# Reshaping a nanobody against YvcA, swap by swap

The surface this nanobody covered on YvcA, a lipoprotein from Bacillaceae, was a stretch of beta strands bordered by loops and part of a helix. It mixed greasy side chains with polar and charged ones, so a binder had several kinds of chemistry to accommodate.

Target sequence: MNKEEANQTQAREEQKAPKEMDTKDLPQVTAFQDEATRAYMASTEEVEPGYYLLESKSKKIRMLFPEEGKYSDLLSSYSKNEENIGFDEYEKEANTLMNGQITYYQGQSFLQKTDTMLEIISGKNKYSEEYQNENTDNTEISIGYKKSNFDNLDRKNNYSYRYFGFVKPNQSLDEGVEYTFIFTCKDNNQSCSLDEKNARDKVKKMISSVQFISNKEE

Starting nanobody (VHH, 125 residues): EVQLVESGGGVVQPGRSLRLSCAASGFEASQYFMHWVRQAPGKGLEWIGNIIFDGFTFYNPSLKSLVTISRDDSTNTLYLQMNSLRAEDTAIYYCARASNAFSIILLLSGGFDSWGKGTLVTVSS

Here is the predicted structure of the unmutated complex.
């Protein structure tokens, strides 16, 4: 190996993961300043405005994650065949909260038929309507939606938007992602700008970005 | 007066099922985020799950295959169904009311605004 190749090899040897970096050298947003959340960040690159790339602990999926998102160990777990990633986000200017959970599955019999999985998801959400179906280059996405209104007369903006469904890779019948996102107003005497289109667009951006990582092809 | 009274605890054998109740008074449970939490001897609080106003439930993923939360609005009562009980499920079980929005992270960091005295479940052969 000549000097030029050795130099190029050595220049590519060290790349720090965000969890190994000093916080002053990281993006100054919640996703990197919160230690537990930082452990899921694949790099410090802002892939889209306000979004970074999350990689699951299983290393089976990646997706876009909002810069002010915060991991929740209460909604999260990890095992060989299932990984749950729970998180939330508070958008201060809108005064809105988002609670999200994604669940990666592999090696489970219900993954072989999307209709079986959607029946399970519909039961969880008390949902009887049809799912909206969308495709990316590598996935099929099913989107359920429910607006709920509350009878709590002491609070303004007593409603929620809930998005739920399944992301299935085109190339595999043995894995998939279930998701749930719930948007609400924070109850703190401030006005709230909870908008259905903005909530839907945020969910679609995140679930359309899901990538299934294959060790055999890459 | 806001009150939460848990009941249904006791000594049970491993592998059995048990249903706990939480009778709420002084408020309508359907208008709040209601939670089940437990504390094993010498351990911290562990969140089990919740039920929100439209009946949707979230669960601690580590427990989701073992528990079911439900609510009967006509009696203002919450339930925790536990199946296949193990010795590590021995704990005091509490129901709790949250006064804030749906963020579970924020609720546990700020505490619940009301909860009961708990009901003891002992799983022992």
């Amino acid at each position: 190996m000549n000097k030029e190749e050795a130099n190029q090899t050595q220049a590519r040897e060290e790349q720090k993961a965000p969890k190994e970096m000093d916080t002053k050298d990281l993006p100054q947003v919640t996703a990197f300043q919160d230690e537990a959340t930082r452990a899921y960040m694949a790099s410090t690159e802002e892939v889209e405005p306000g979004y970074y790339l999350l990689e699951s602990k299983s290393k089976k999926i990646r997706m876009l994650f909002p810069e002010e998102g915060k991991y929740s160990d209460l909604l999260s777990s990890y095992s060989k065949n299932e990984e749950n990633i729970g998180f939330d986000e508070y958008e201060k200017e809108a005064n809105t909260l988002m609670n999200g959970q994604i669940t990666y599955y592999q090696g489970q019999s219900f993954l072989q038929k999307t209709d079986t999985m959607l029946e399970i998801i519909s039961g969880k959400n008390k949902y009887s309507e049809e799912y909206q179906n969308e495709n990316t280059d590598n996935t099929e996405i099913s989107i359920g939606y429910k607006k709920s209104n509350f009878d709590n007369l002491d609070r303004k903006n007593n409603y929620s938007y809930r998005y739920f469904g399944f992301v299935k890779p085109n190339q595999s019948l043995d894995e998939g992602v279930e998701y749930t996102f719930i948007f609400t107003c924070k109850d703190n005497n401030q006005s709230c700008s909870l908008d259905e289109k903005n909530a839907r667009d945020k969910v679609k951006k995140m679930i359309s970005s899901v990538q299934f990582i294959s060790n055999k092809e890459e | 007066e806001v009150q939460l009274v848990e009941s249904g605890g006791g000594v049970v054998q491993p592998g059995r099922s048990l249903r706990l109740s939480c009778a709420a008074s002084g408020f309508e449970a359907s208008q709040y985020f209601m939670h089940w939490v437990r504390q094993a001897p010498g351990k911290g609080l562990e969140w089990i799950g919740n039920i929100i106003f439209d009946g949707f439930t979230f669960y601690n993923p580590s427990l989701k295959s073992l528990v079911t939360i439900s609510r009967d609005d006509s009696t203002n009562t919450l339930y925790l169904q536990m199946n296949s009980l193990r010795a590590e499920d021995t704990a005091i079980y509490y129901c709790a009311r949250a006064s804030n929005a749906f963020s579970i992270i924020l609720l546990l960091s700020g505490g619940f605004d009301s909860w009961g005295k708990g009901t003891l479940v002992t799983v022992s052969s």

Every structure and outcome here was predicted by a model, and none was tested in the lab. Residues are numbered sequentially along each chain, not by an antibody scheme.

At the start, the binder's CDR2 loop put F53 against target F150, D54 beside target R162, and F56 and F58 on target I182. CDR3 reached across the strands, while framework residues W47 and P61 leaned on the target loop around L75.

## Round 1: I52→W / T57→V

Both swaps were in CDR2, where I52 only grazed target R162 and T57 had no lasting contact. The variant ranked better than the start and became the best design so far.

The pose shifted, W52 settled on target I182, and binder D54 gained a salt bridge to target K146. V57 merely brushed target K124. A broad indole covering a hydrophobic side chain was a plausible source of the gain, though neither swap was tried alone.

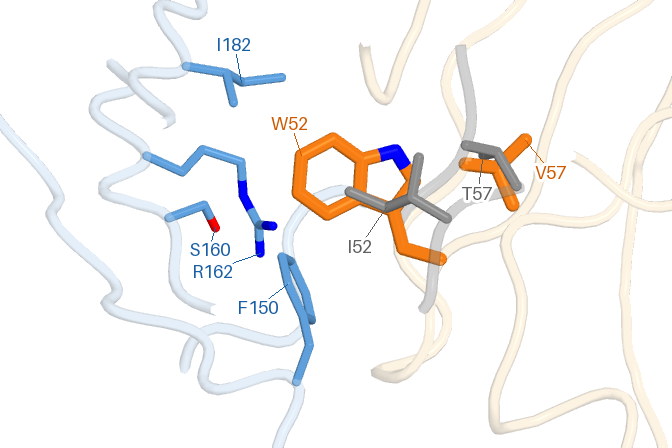
I52→W / T57→V near target F150, R162 and I182, with old side chains in gray, new ones in orange and target residues in blue. Throughout, dashed lines are the polar contacts of just the one model drawn; the discussion ignores those that don't recur across predictions.

## Round 2: F53→Y / D54→T / S103→D / L106→T

Binder F53 had rested on target F150 and N152, and D54 had paired with target K146 and R162. In CDR3, S103 had no regular partner and L106 lay against target L75. This combination scored far below the best design so far and was dropped.

No reliable pose emerged. Removing a negative charge from beside two positive ones may have hurt, but any of the four swaps could have contributed.

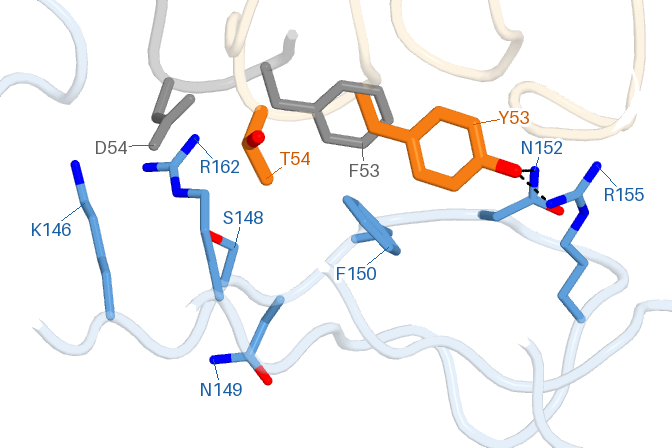
F53→Y / D54→T with target K146, F150, N152 and R162.

## Round 3: F53→Q / D54→P / F56→Y / A101→L

Along with F53 and D54, this round changed binder F56, which lay against target N125 and R162, and A101, which skimmed target R155 and D187. The result ranked far worse, leaving the round 1 design in place.

Again the binder could not be placed with confidence. Proline removed the charge at 54 and would also have constrained the backbone, possibly disturbing CDR2.

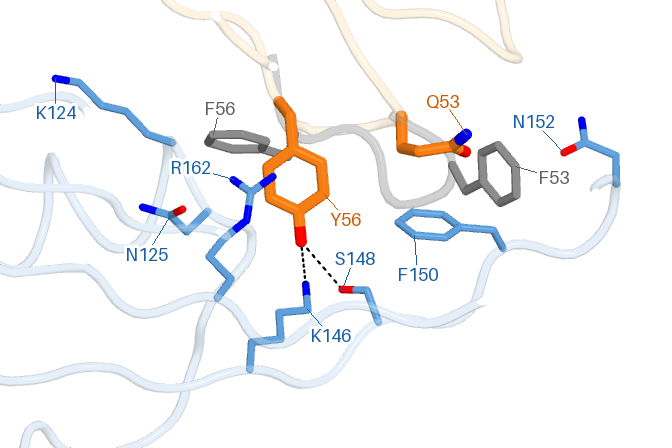
F56→Y / F53→Q with target N125, F150, N152 and R162.

## Round 4: Y59→M / L108→N

Both old residues were peripheral: Y59 brushed target L75 and Q101, and L108 just reached target L74. The pair scored above the round 1 design and was carried forward.

M59 kept the same faint contacts, and N108 had no steady ones. The contacts did not explain the improvement.

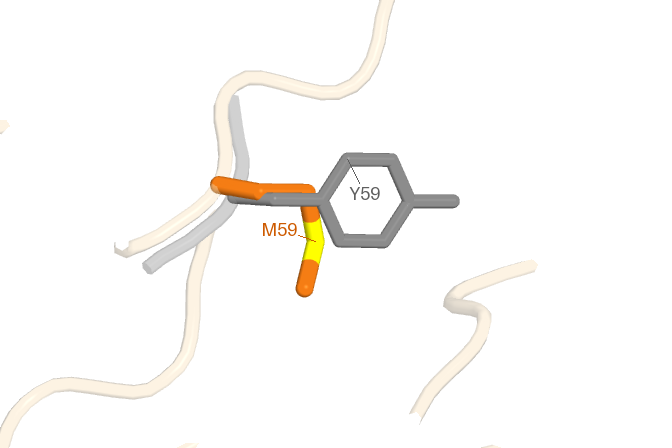
Y59→M, with no target residue close enough to draw.

## Round 5: F58→M / N108→L

Binder F58 had covered target L75, Q101 and I182, while N108 had no consistent partner. The variant scored about level with the round 4 design, which stayed.

M58 held only target I182, and the restored L108 grazed target D88. A flexible hydrophobic side chain seemed tolerable at 58, although the two swaps could have offset each other.

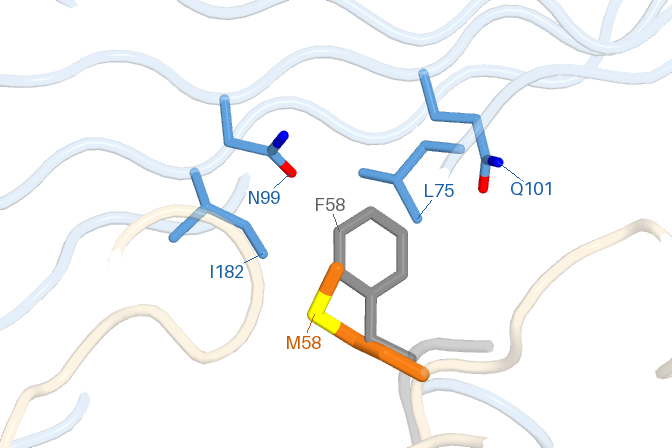
F58→M with target L75, N99, Q101 and I182.

## Round 6: F33→I / F56→I / S99→R / I105→L

In CDR1, F33 had touched target F150, and in CDR2, F56 had spanned target K124, N125 and R162. Binder S99 skimmed target D187, and I105 sat on target D88 and N99. Together the swaps ranked worse and were set aside.

In a shifted pose, I33 and R99 had no stable contact, I56 met target N125 and K126, and L105 retained only target D88. Binder F58 and P61 both left target L75. Branched side chains may have been poor substitutes for flat rings, which can lie along an arginine or against another aromatic.

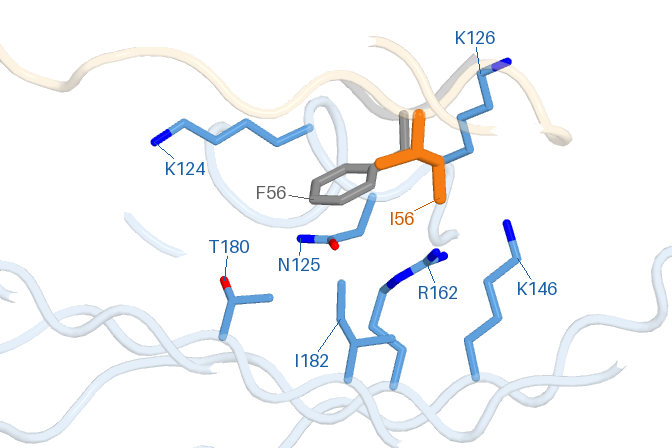
F56→I with target K124, N125, K126 and R162.

## Round 7: W52→Y / F56→T / F58→Y / I104→W

The three CDR2 aromatics had between them covered a patch including target N125, R162, I182 and L75, while I104 touched target L75 and N99. The variant fell far below the best design so far and was discarded.

Yet it formed new hydrogen bonds: Y52 to target S160, Y58 to target R162, and a backbone bond between W104 and target N99. T56 kept only target R162. The pose moved, pulling binder P61 off target L75 and S76 and bringing binder K64 near the like-charged target K124. Lost packing and repulsion may have outweighed the added bonds.

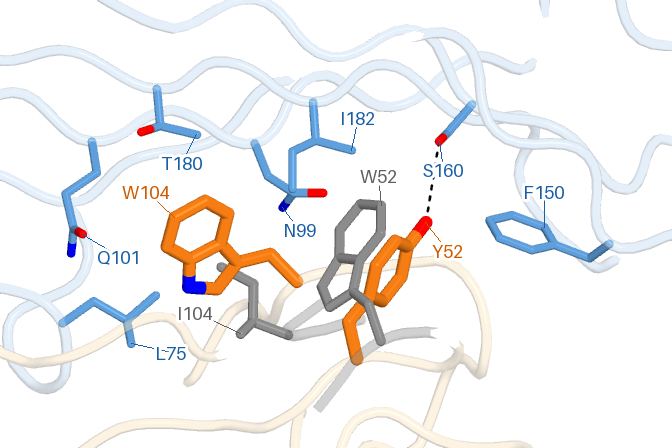
I104→W / W52→Y with target L75, N99, S160 and I182.

## Round 8: F33→D / N100→D

Aspartates replaced F33, a neighbor of target F150, and N100, which rested on target D187. This design ranked worse and was not kept.

D33 found no lasting partner, D100 only grazed target K186, and the shifted pose broke the bridge from binder D54 to target K146. Carboxylates were probably ill suited to sites beside an aromatic ring and another acid.

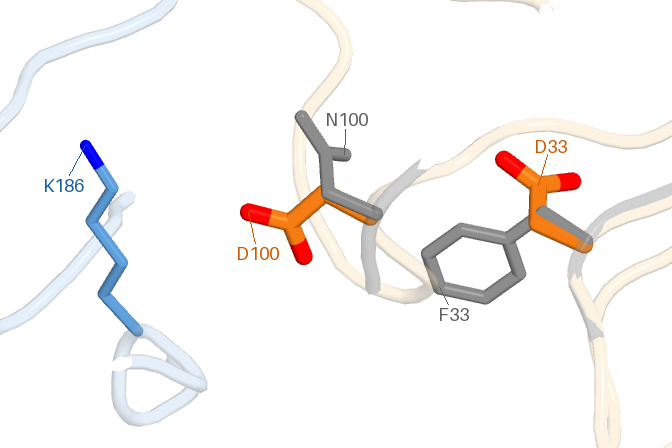
N100→D / F33→D with target K186, the old binder overlaid on the new pose.

## Round 9: F53→I / F58→N / A101→F / F102→Y

Binder F53 and A101 had both met the target's F150 loop, F58 had covered target L75, Q101 and I182, and F102 had leaned on target L97, T184 and C185. Scoring far below the round 4 design, the variant went no further.

Its pose was too uncertain to read. A small polar group at 58 may have suited the hydrophobic patch badly, but the four effects could not be separated.

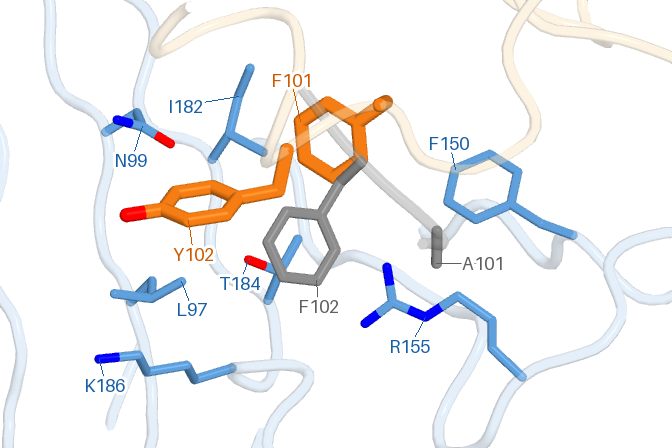
F102→Y / A101→F with target L97, F150, R155 and T184.

## Round 10: F53→P / A101→Y

Both old residues had touched target F150, with F53 also reaching target N152 and A101 target L153. The ranking was essentially unchanged, and neither swap was adopted.

P53 still met target F150 and Y101 met target L153. Binder W52 picked up target F150 as well, perhaps compensating for the missing ring. In this pairing, at least, position 53 did not need an aromatic and 101 could accept one.

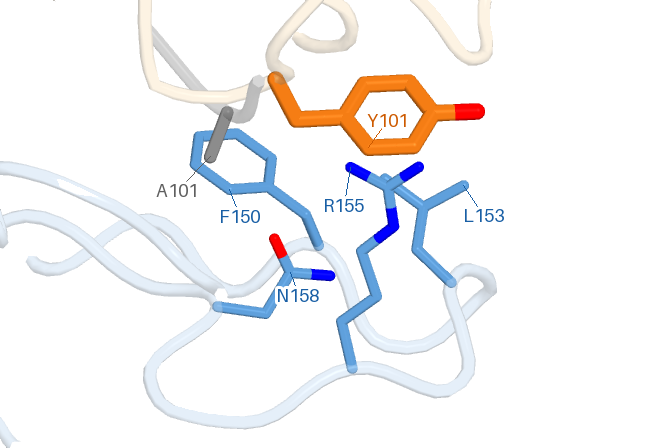
A101→Y with target F150, L153, R155 and N158.

## Round 11: F58→M / M59→I / A101→S / I104→L

Binder F58, I104 and, faintly, M59 had all touched target L75, while A101 nestled against target F150 and L153. The set scored below the best design so far and was left behind.

M58 again held only target I182, I59 and S101 had no steady contacts, and L104 just brushed target N99. Binder W47 also lost target L74. Since M58 had been tolerated in round 5, the accumulated loss of hydrophobic contact seemed a likelier cause than that swap alone.

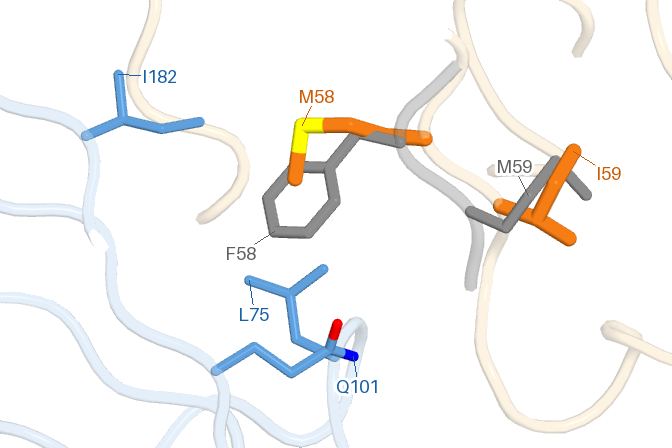
F58→M / M59→I with target L75, Q101 and I182.

## Round 12: F102→Y / I104→L

In CDR3, F102 had lain on target L97, T184 and C185, and I104 on target L75 and N99. The variant roughly tied with the round 4 design, which was retained.

Y102 now met target C185, K186 and D187, and L104 met target N99 and I182. The loop apparently traded its contacts for others of similar value.

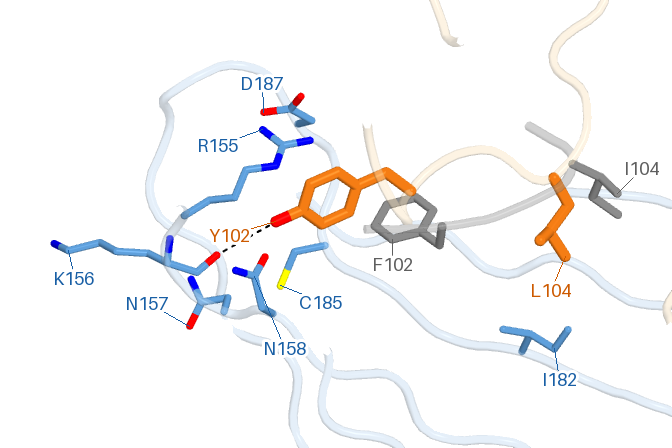
F102→Y / I104→L with target R155, I182, C185 and D187.

## Round 13: F33→D / D54→T

Binder F33 had been in contact with target F150, and D54 had bridged target K146 and R162. The pair ranked far worse and was rejected.

D33 had no stable partner. In a changed pose, T54 hydrogen-bonded to the backbone of target K124 and lay against target N125 and K126, while binder F56 lost target N125 and R162. Round 8 had also included F33→D and fallen less, suggesting that losing the aspartate at 54 added to the damage.

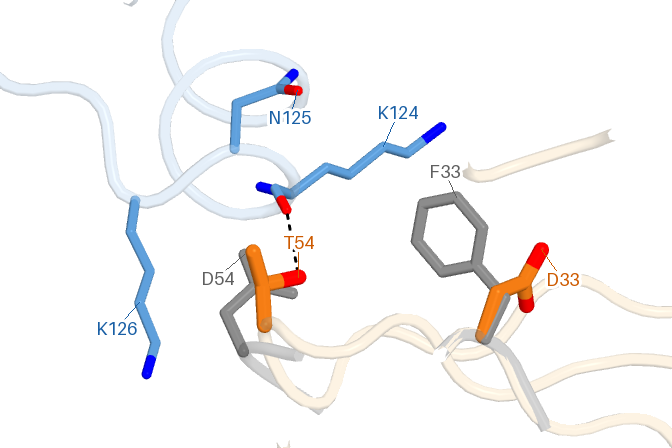
D54→T / F33→D with target K124, N125 and K126, the old binder overlaid on the new pose.

## Round 14: D54→E / A101→F

One swap lengthened the acid facing target K146 and R162, and the other enlarged the alanine beside target F150 and L153. The design scored far below the best so far and was abandoned.

There was no trustworthy pose to inspect. Because a similar ring at 101 had been tolerated in round 10, suspicion fell on glutamate: the site might have required aspartate's shorter reach as well as its charge. Still, both variants containing F101 had fared badly, so it could not be cleared.

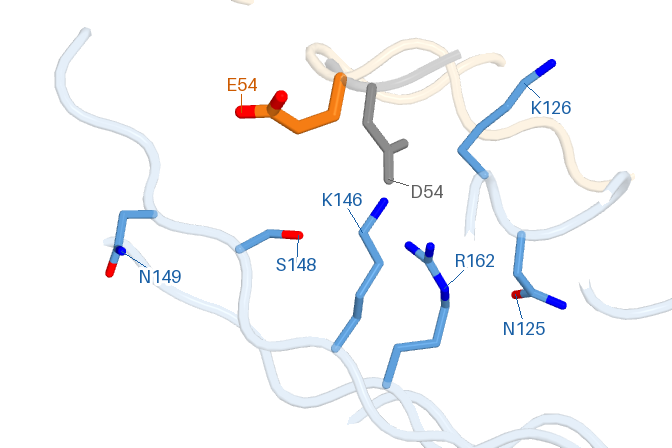
D54→E with target K146, S148 and R162, the variant overlaid on the earlier design's pose.

## Round 15: Y32→S / F58→W / M59→Y / N100→Y

Binder Y32 had skimmed target N152 and L153, and M59 target L75 and Q101. F58 had covered target L75, Q101 and I182, and N100 had rested on target D187. This variant ranked better and replaced the round 4 design.

W58 spread over target L75, N99, G100, Q101, T180 and I182, and hydrogen-bonded to Q101. Y100 lay against target R155, Y59 brushed target L75, and S32 had no steady contact. As the pose shifted, binder D54 exchanged its bridge to target K146 for a hydrogen bond to target S148, and binder F33 left target F150. Tryptophan's wide face and polar NH plausibly suited this mixed patch, though the gain belonged to the four swaps together.

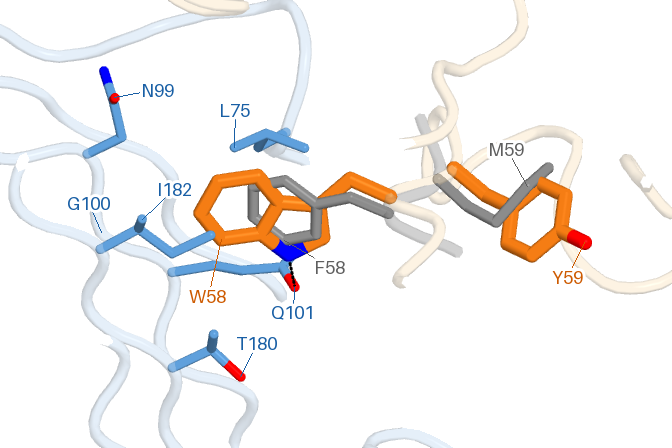
F58→W / M59→Y with target L75, N99, Q101, T180 and I182.

## The resulting design

The round 15 variant was the best overall and ranked far better than the start, with a moderately confident predicted interface. It carried Y32→S / I52→W / T57→V / F58→W / N100→Y / L108→N, position 59 having returned to tyrosine.

Final sequence: EVQLVESGGGVVQPGRSLRLSCAASGFEASQSFMHWVRQAPGKGLEWIGNIWFDGFVWYNPSLKSLVTISRDDSTNTLYLQMNSLRAEDTAIYYCARASYAFSIILLNSGGFDSWGKGTLVTVSS

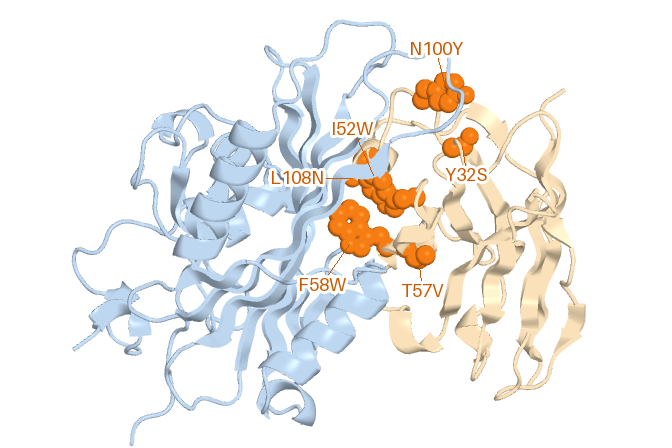
The final complex, with YvcA in pale blue, the nanobody in pale orange and side chains that differ from the start as orange spheres.

## What YvcA wanted from a binder

The predictions favored an aromatic CDR2 gathered around target I182, with tryptophans at 52 and 58 and phenylalanine at 56. Beside them, they favored aspartate at 54, paired with target R162. Every variant that replaced it ranked far worse, even with glutamate, although it was never changed alone.

Around that center, binder W47 and P61 held the target's L75 loop, K64 paired with target E82, and Y100 lay on target R155. Binder positions 53, 101, 102 and 104 accepted some substitutions that kept them in contact with the target.

The predictions disfavored combinations that removed the ring at binder position 33 or 56, put a small polar residue at 58, or thinned several hydrophobic contacts at once. Extra hydrogen bonds did not rescue a design that had disturbed the aromatic cluster and brought like charges together.